# Side-chain substitutions in a minibinder against a DUF3303 protein

A helix lying across a β-sheet has to satisfy whatever mixture of side chains the strands present. On the DUF3303 domain-containing protein from Hymenobacter, the site mixed aliphatic and aromatic groups with acids and bases. The chemical problem was to cover the nonpolar surface without leaving nearby charges buried and unpaired.

Target sequence: MTSCYTLTWFKEELAPRFAGFAVVYRSCGEGDFGTLERVEFESDALLGTLDFWSHDWLDVHVIDRVSVEERLNLFLGPDQETDKAQAIAALLGLL

The starting design was a helical minibinder of 90 residues: MAKKKKKKKKKKVKSREEARKLIKEAYGELIEELKEEIERKKKEGEDVVPLIAALLTAYAYYRAADKMDVSEEEAERKVEEVMEEIKKLQ

Backbone model:
Amino acid sequence: MTSCYTLTWFKEELAPRFAGFAVVYRSCGEGDFGTLERVEFESDALLGTLDFWSHDWLDVHVIDRVSVEERLNLFLGPDQETDKAQAIAALLGLL
Amino acid sequence: MAKKKKKKKKKKVKSREEARKLIKEAYGELIEELKEEIERKKKEGEDVVPLIAALLTAYAYYRAADKMDVSEEEAERKVEEVMEEIKKLQ
């Protein structure tokens, strides 16, 4: 309950930087997997997700739409808040 | 790697740690098959966005597998689901 990187945070702080993207919000996952709140984003260059898993896990994954190469691929847990900030900065650098 | 109703030996899931491993292995295989299908569709000039979306989901579960507390029976069922998805790509 200490991570500041949540879906609410994304909608308030980060979503404005995705103006050129189609952004879709999904809730996925089952009881045994925990809960997942997913942001899917897509442009003519990139496809990616920000996955906010229960227990403060964050998955950041971006794929180049043309080459299908992974541009960013990080799975970060509770207590990795500095790493999460770096991942978000890297994501913004790809937009 | 099987494990199921064949007599021969499908591998039975014996613990929750093994359940996590088998789920991770199944999603790893799905990831590879999706990459191959994406490449084929790209060469054919077809829309690959749905396959990339499936790939992103497979990666999410592949990475989450080590954090799952999944019953042995549910792992067997999930592996079957993933293997059926793989068959659709072959």
């Amino acid at each position: 309950m200490t991570s500041c990187y949540t879906l609410t945070w994304f909608k308030e702080e980060l979503a404005p930087r995705f103006a050129g993207f189609a952004v879709v919000y999904r809730s996925c996952g089952e009881g045994d997997f925990g809960t997942l709140e997913r942001v899917e984003f897509e442009s003519d260059a990139l496809l990616g997700t920000l996955d906010f898993w229960s227990h403060d896990w964050l998955d950041v994954h971006v794929i180049d739409r043309v080459s299908v190469e992974e541009r960013l691929n990080l799975f970060l847990g509770p207590d990795q808040e500095t790493d999460k900030a770096q991942a978000i900065a890297a994501l913004l650098g790809l937009l | 790697m099987a494990k199921k109703k064949k007599k021969k030996k499908k591998k039975k899931v014996k613990s929750r740690e093994e359940a996590r491993k088998l789920i991770k292995e199944a999603y790893g295989e799905l990831i590879e098959e999706l990459k191959e299908e994406i490449e084929r569709k790209k060469k054919e000039g077809e829309d690959v966005v749905p396959l990339i979306a499936a790939l992103l989901t497979a990666y999410a579960y592949y990475r989450a597998a080590d954090k799952m507390d999944v019953s042995e029976e549910e792992a067997e069922r999930k592996v079957e689901e993933v293997m059926e998805e793989i068959k659709k790509l072959q």

All structures and binding effects described here were computed, and none was measured in an experiment.

## 1. S71A

S71A removed the hydroxyl from a binder loop serine that had no persistent contact with the target. The variant ranked level with the starting design, which was kept.

A71 found no partner either. Elsewhere, the binder gained some packing against target F33, W53 and F75 and lost hydrogen bonds to target V66 and E70, with no net benefit.

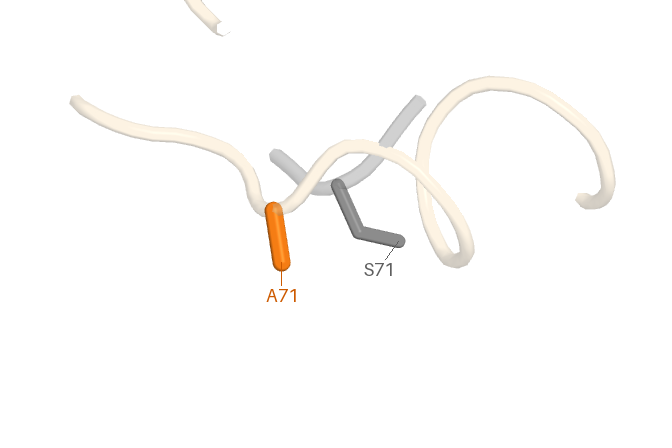
S71A, with no target residue near enough to draw; close-ups show old side chains in gray, new ones in orange and target residues in blue. The close-ups each come from a single predicted structure, whose polar contacts are dashed; the description keeps to bonds found in a majority of the models.

## 2. I38E and D69E

Binder I38, in the first helix, packed against target V68, while binder loop residue D69 only grazed target D32. Both became glutamate. The pair ranked lower than the starting design and was dropped.

No reliable binding geometry emerged. Putting a charge against a valine may have been costly, but neither substitution was tested alone.

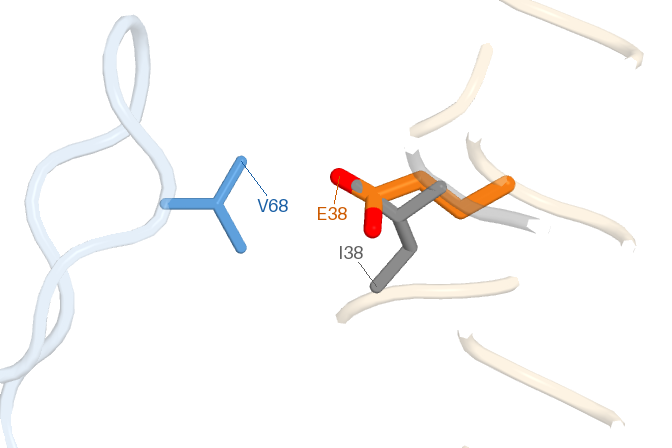
I38E beside target V68.

## 3. A53R

A53R placed a long, basic side chain in the binder's second helix, where alanine had made no lasting target contact. This variant ranked far higher and became the best design so far.

R53 packed along target E40, formed a salt bridge with E42 and hydrogen-bonded to the backbone of F41 and G48. Binder I23 also picked up target F33. Arginine probably suited this acidic stretch of sheet because it could reach polar groups inaccessible to alanine and donate hydrogen bonds in several directions.

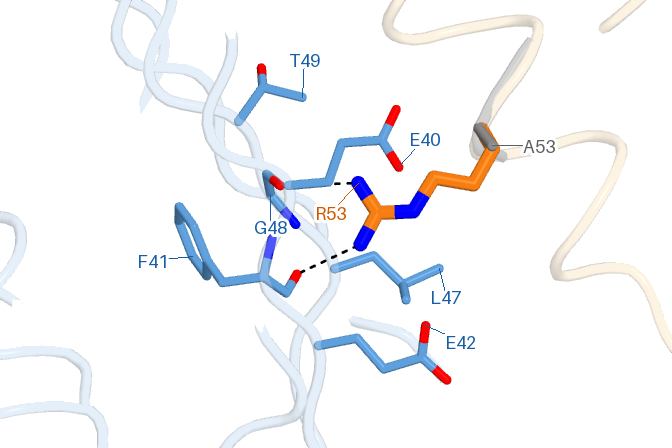
A53R with target E40, F41, E42, L47, G48 and T49.

## 4. Y61V

Binder Y61, in the second helix, lay against target F33 and W53. Y61V exchanged its ring for a small, branched side chain. The ranking fell far lower, and tyrosine stayed.

V61 held no stable contact. Binder M68 gained packing on target W57, while binder L56 lost target T49. Valine was apparently too short to reach the aromatic pair, and its β-branching is also less favorable in a helix.

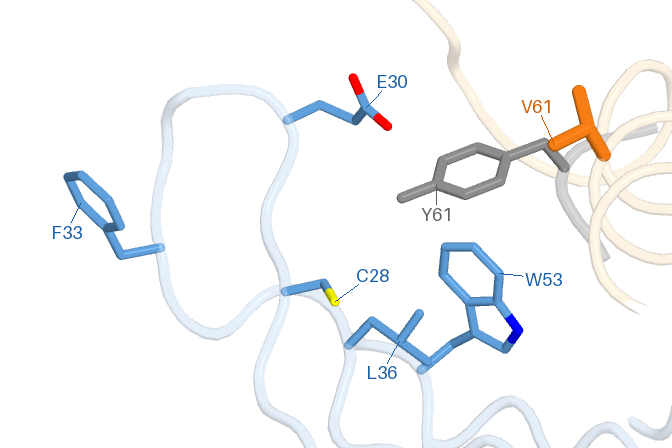
Y61V among target C28, E30, F33, L36 and W53.

## 5. L56R and A60D

These substitutions introduced charges into the second helix. Binder L56 had packed across target L47, G48, T49, H61 and I63, and binder A60 had only brushed target R38, D51, W53 and D59. Together they ranked far lower than the best design so far and were discarded.

R56 formed a salt bridge with target E40, and D60 formed one with target R38. However, R56 retained only L47 and T49 from the leucine's patch, and the binder shifted, exchanging contacts elsewhere. The new ion pairs probably could not repay the disrupted packing and the cost of shedding water, although the blame could not be divided between the substitutions.

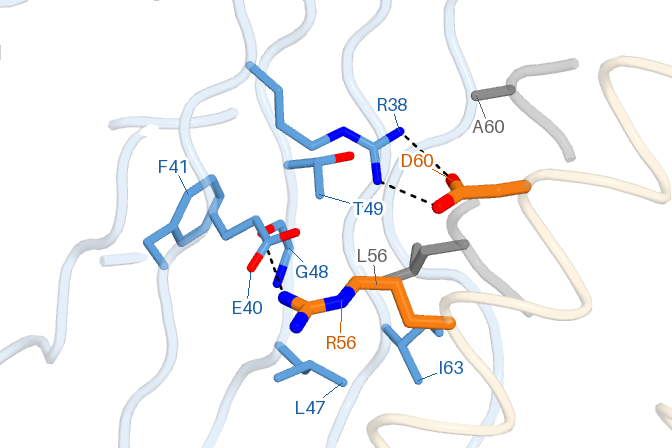
L56R and A60D with target R38, E40, F41, L47, G48, T49 and I63.

## 6. A64M

A64M lengthened a binder side chain in the second helix that packed on target W53. The ranking was essentially unchanged, so alanine was retained.

M64 reached target W57 and F75 as well as W53. The aromatic patch seemed to have room for a flexible nonpolar chain, but the extra contact brought no predicted gain.

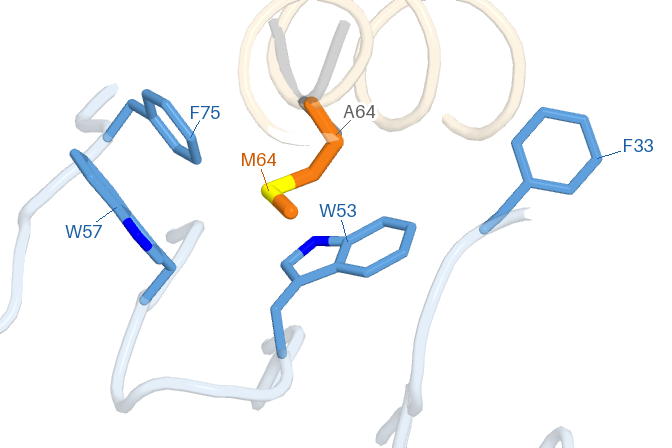
A64M against target F33, W53, W57 and F75.

## 7. A60W

Binder A60, with its glancing contacts to target R38, D51, W53 and D59, was replaced by tryptophan. The variant ranked about even with the best design so far and was not adopted.

W60 packed on target F33, W53, D59 and F75, and its binder neighbors gained packing too. Meanwhile, binder I23 and K42 lost contacts, and binder R53 lost its salt bridge to target E42. These gains and losses may have canceled.

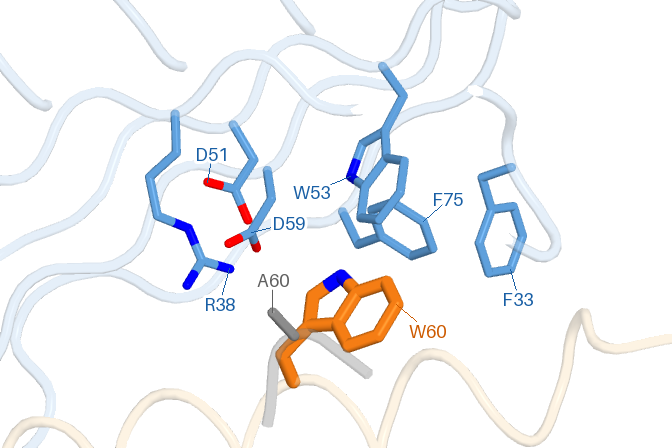
A60W surrounded by target F33, R38, D51, W53, D59 and F75.

## 8. K42Y and Y61V

K42Y changed a first-helix binder lysine that packed on target V68. It came with Y61V, which removed the ring lying against target F33 and W53. This combination ranked far lower and was set aside.

The model could not place the binder with confidence. Y61V had already caused a large drop alone, so the result showed only that K42Y did not rescue it.

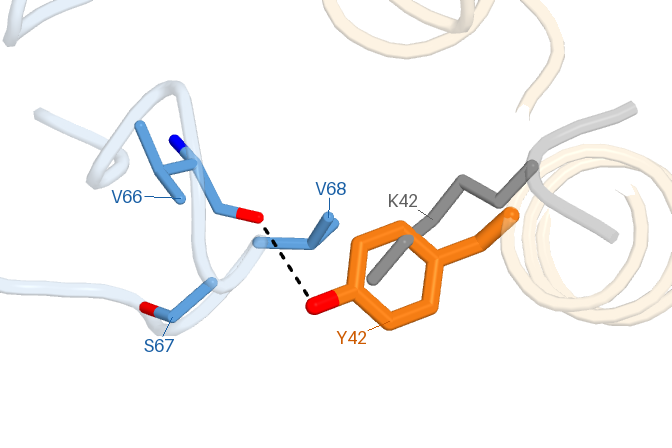
K42Y near target V66, S67 and V68.

## 9. R53Q

Binder R53 engaged target E40, E42 and the backbone of F41 and G48. R53Q substituted a shorter, neutral side chain that could still donate hydrogen bonds. Glutamine ranked lower, and arginine remained.

Q53 made only marginal contact with target E42, and the backbone hydrogen bonds were gone. Together with the alanine comparison, this suggested that the position needed arginine's reach, its charge or both.

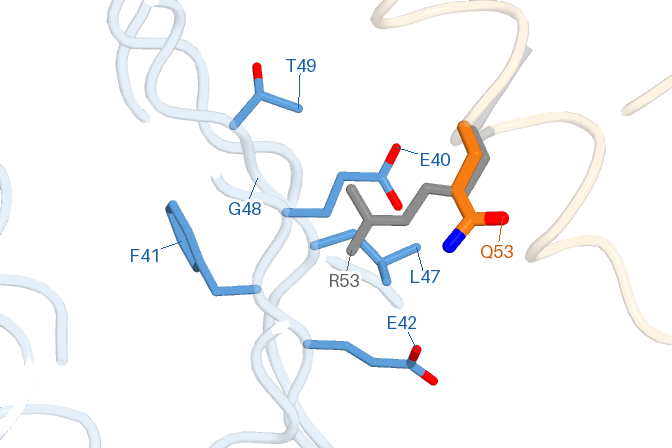
R53Q with target E40, F41, E42, L47, G48 and T49.

## 10. Y59F

Y59F deleted the hydroxyl of a second-helix binder tyrosine that packed on target H61. The variant ranked neither clearly higher nor lower, and Y59 was kept.

F59 packed on the same histidine. The starting design's hydrogen bond from Y59 to target E70 was already absent from the best design so far, so the hydroxyl probably had little to contribute.

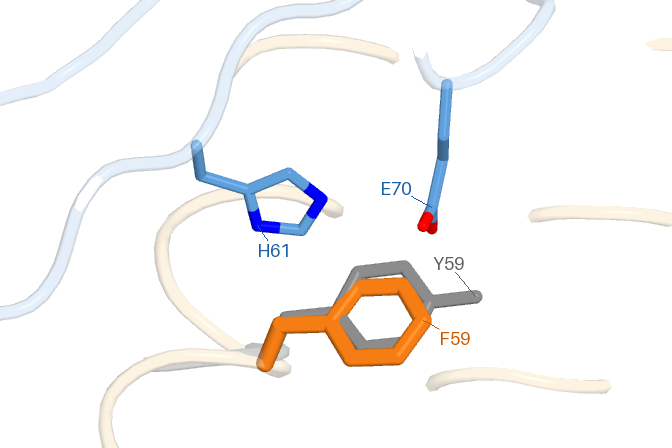
Y59F beside target H61 and E70.

## 11. A64D

Binder A64, resting on target W53, was changed to aspartate. The result ranked far lower and was not carried forward.

No dependable model of the complex was obtained. Since alanine and methionine both fitted here, size was an unlikely cause. More plausibly, the carboxylate was poorly solvated among the target's aromatic rings, and aspartate may also have weakened the helix.

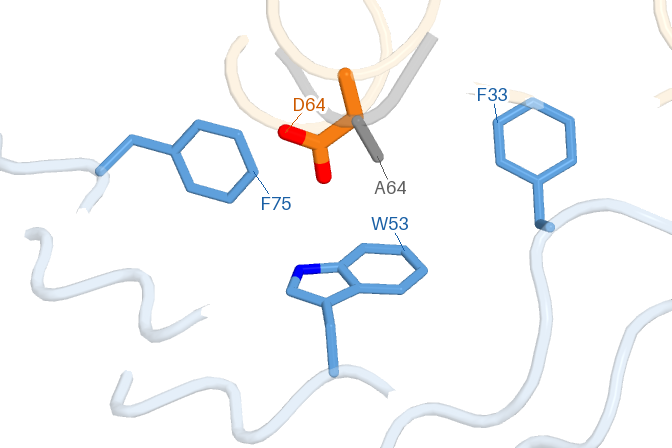
A64D, laid onto the earlier design's pose, with target F33, W53 and F75.

## 12. T57N

Binder T57, in the second helix, hydrogen-bonded to target R38. T57N exchanged its hydroxyl-bearing side chain for an amide. Asparagine ranked higher, making this the best design so far, with A53R also in place.

N57 hydrogen-bonded to the same arginine. Its carbonyl may have offered better geometry, but the contacts themselves did not explain the improvement.

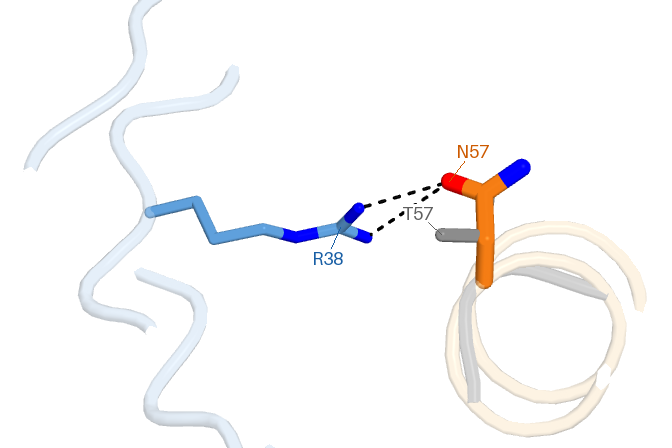
T57N next to target R38.

## 13. Y61F

Y61F removed the hydroxyl from the binder ring that packed on target F33 and W53. The ranking held steady, and the design kept tyrosine.

F61 preserved both contacts. Set against the large loss with valine, this pointed to the ring as the useful part of the residue.

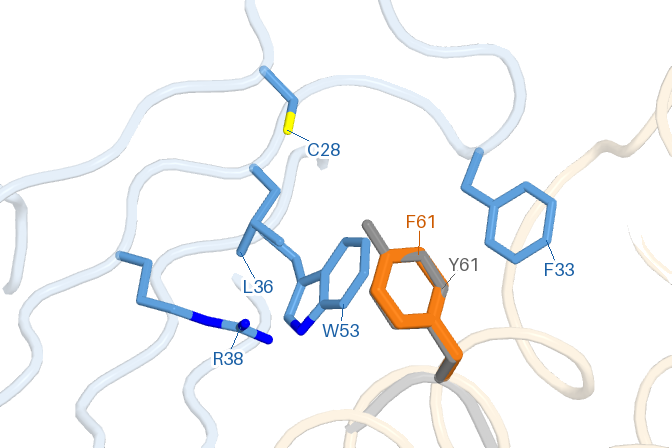
Y61F among target C28, F33, L36, R38 and W53.

## 14. R63K and E74Y

Binder R63, in the second helix, formed a salt bridge with target D59, hydrogen-bonded to H61 and N73, and packed on F75. Binder E74, in the third helix, sat near the like charge of target D32. With R63K and E74Y together, the variant ranked higher and became the best design so far.

K63 kept all of the arginine's partners, while Y74 packed on target G31. Replacing a repulsive acid with a ring that could lie against glycine was a plausible source of the gain, but no variant separated it from the lysine's effect.

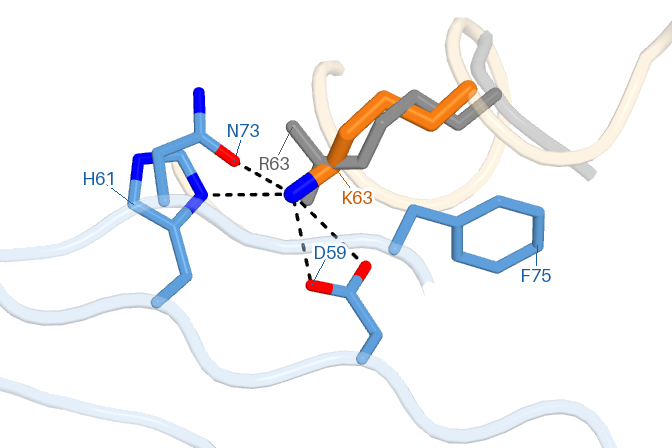
R63K with target D59, H61, N73 and F75.

## 15. A64Q and M68E

Binder A64 and the loop residue M68 both packed on target F33 and W53. A64Q and M68E made these positions polar. The pair ranked lower than the best design so far, and neither was kept.

Q64 still packed on F33 and W53 and added target F75, whereas E68 only skimmed target D32 and H55. An amide among the rings, the loss of methionine's packing, or both could have been responsible.

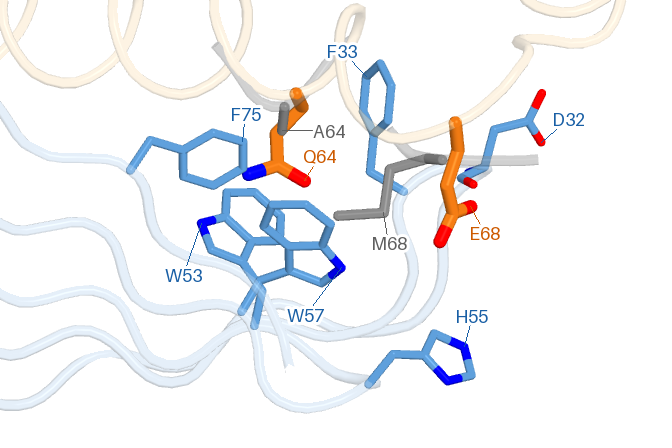
A64Q and M68E with target D32, F33, W53, H55, W57 and F75.

## 16. M68E

M68E alone replaced the binder methionine lying on target F33 and W53. It ranked on a par with the best design so far, so methionine stayed.

E68 packed on F33 and hydrogen-bonded to target H55. Binder K67 gained packing on target W53 and a hydrogen bond to the F33 backbone, perhaps compensating for the methionine. The preceding drop therefore seemed to require A64Q, either by itself or in combination with M68E.

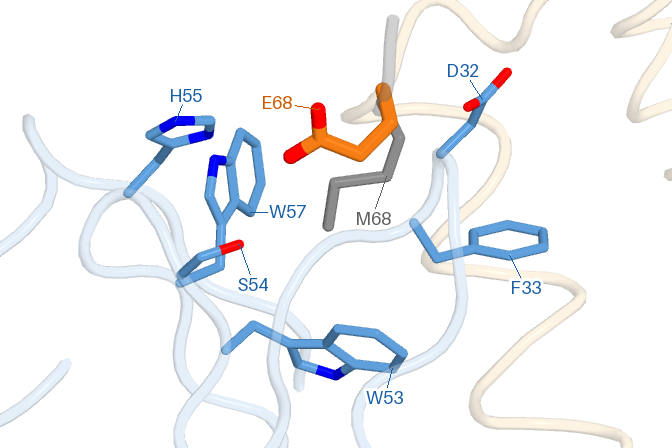
M68E with target D32, F33, W53, S54, H55 and W57.

## The final design

The best design overall carried A53R, T57N, R63K and E74Y. It ranked far higher than the start, and its interface was predicted with confidence.

Final sequence: MAKKKKKKKKKKVKSREEARKLIKEAYGELIEELKEEIERKKKEGEDVVPLIRALLNAYAYYKAADKMDVSEEYAERKVEEVMEEIKKLQ

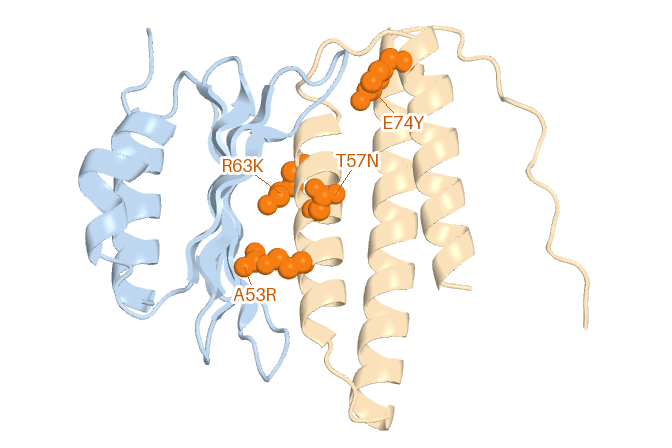
The final complex, with the target in pale blue, the binder in pale orange and the side chains that differ from the start as orange spheres.

## What the target wants from a binder

The predictions favored a helix laid across the sheet, with nonpolar anchors flanked by well-placed polar groups. Binder L56, assisted by V49 and I52, covered the patch around target L47 and I63, while I38 and K42 rested on target V68. Target F33 and W53 called for an aromatic ring at binder position 61, either tyrosine or phenylalanine, and a nonpolar residue at 64, either alanine or methionine.

Among the polar positions, arginine at binder 53 gave the largest predicted gain. In the final model it kept its packing on target E40 and its hydrogen bonds to the F41 and G48 backbone, though not the E42 salt bridge. Asparagine was preferred to threonine at binder 57, opposite target R38. A basic residue at binder 63 paired with target D59, and lysine there was favored jointly with tyrosine at 74, beside the target's acidic loop.

The predictions argued against valine at binder 61, aspartate at 64, and alanine or glutamine at 53. Paired substitutions also cautioned against charges at 38, 56 and 60 and glutamine at 64, without isolating any of them. Added bulk at 60 or 64 made more contacts but did not improve predicted binding.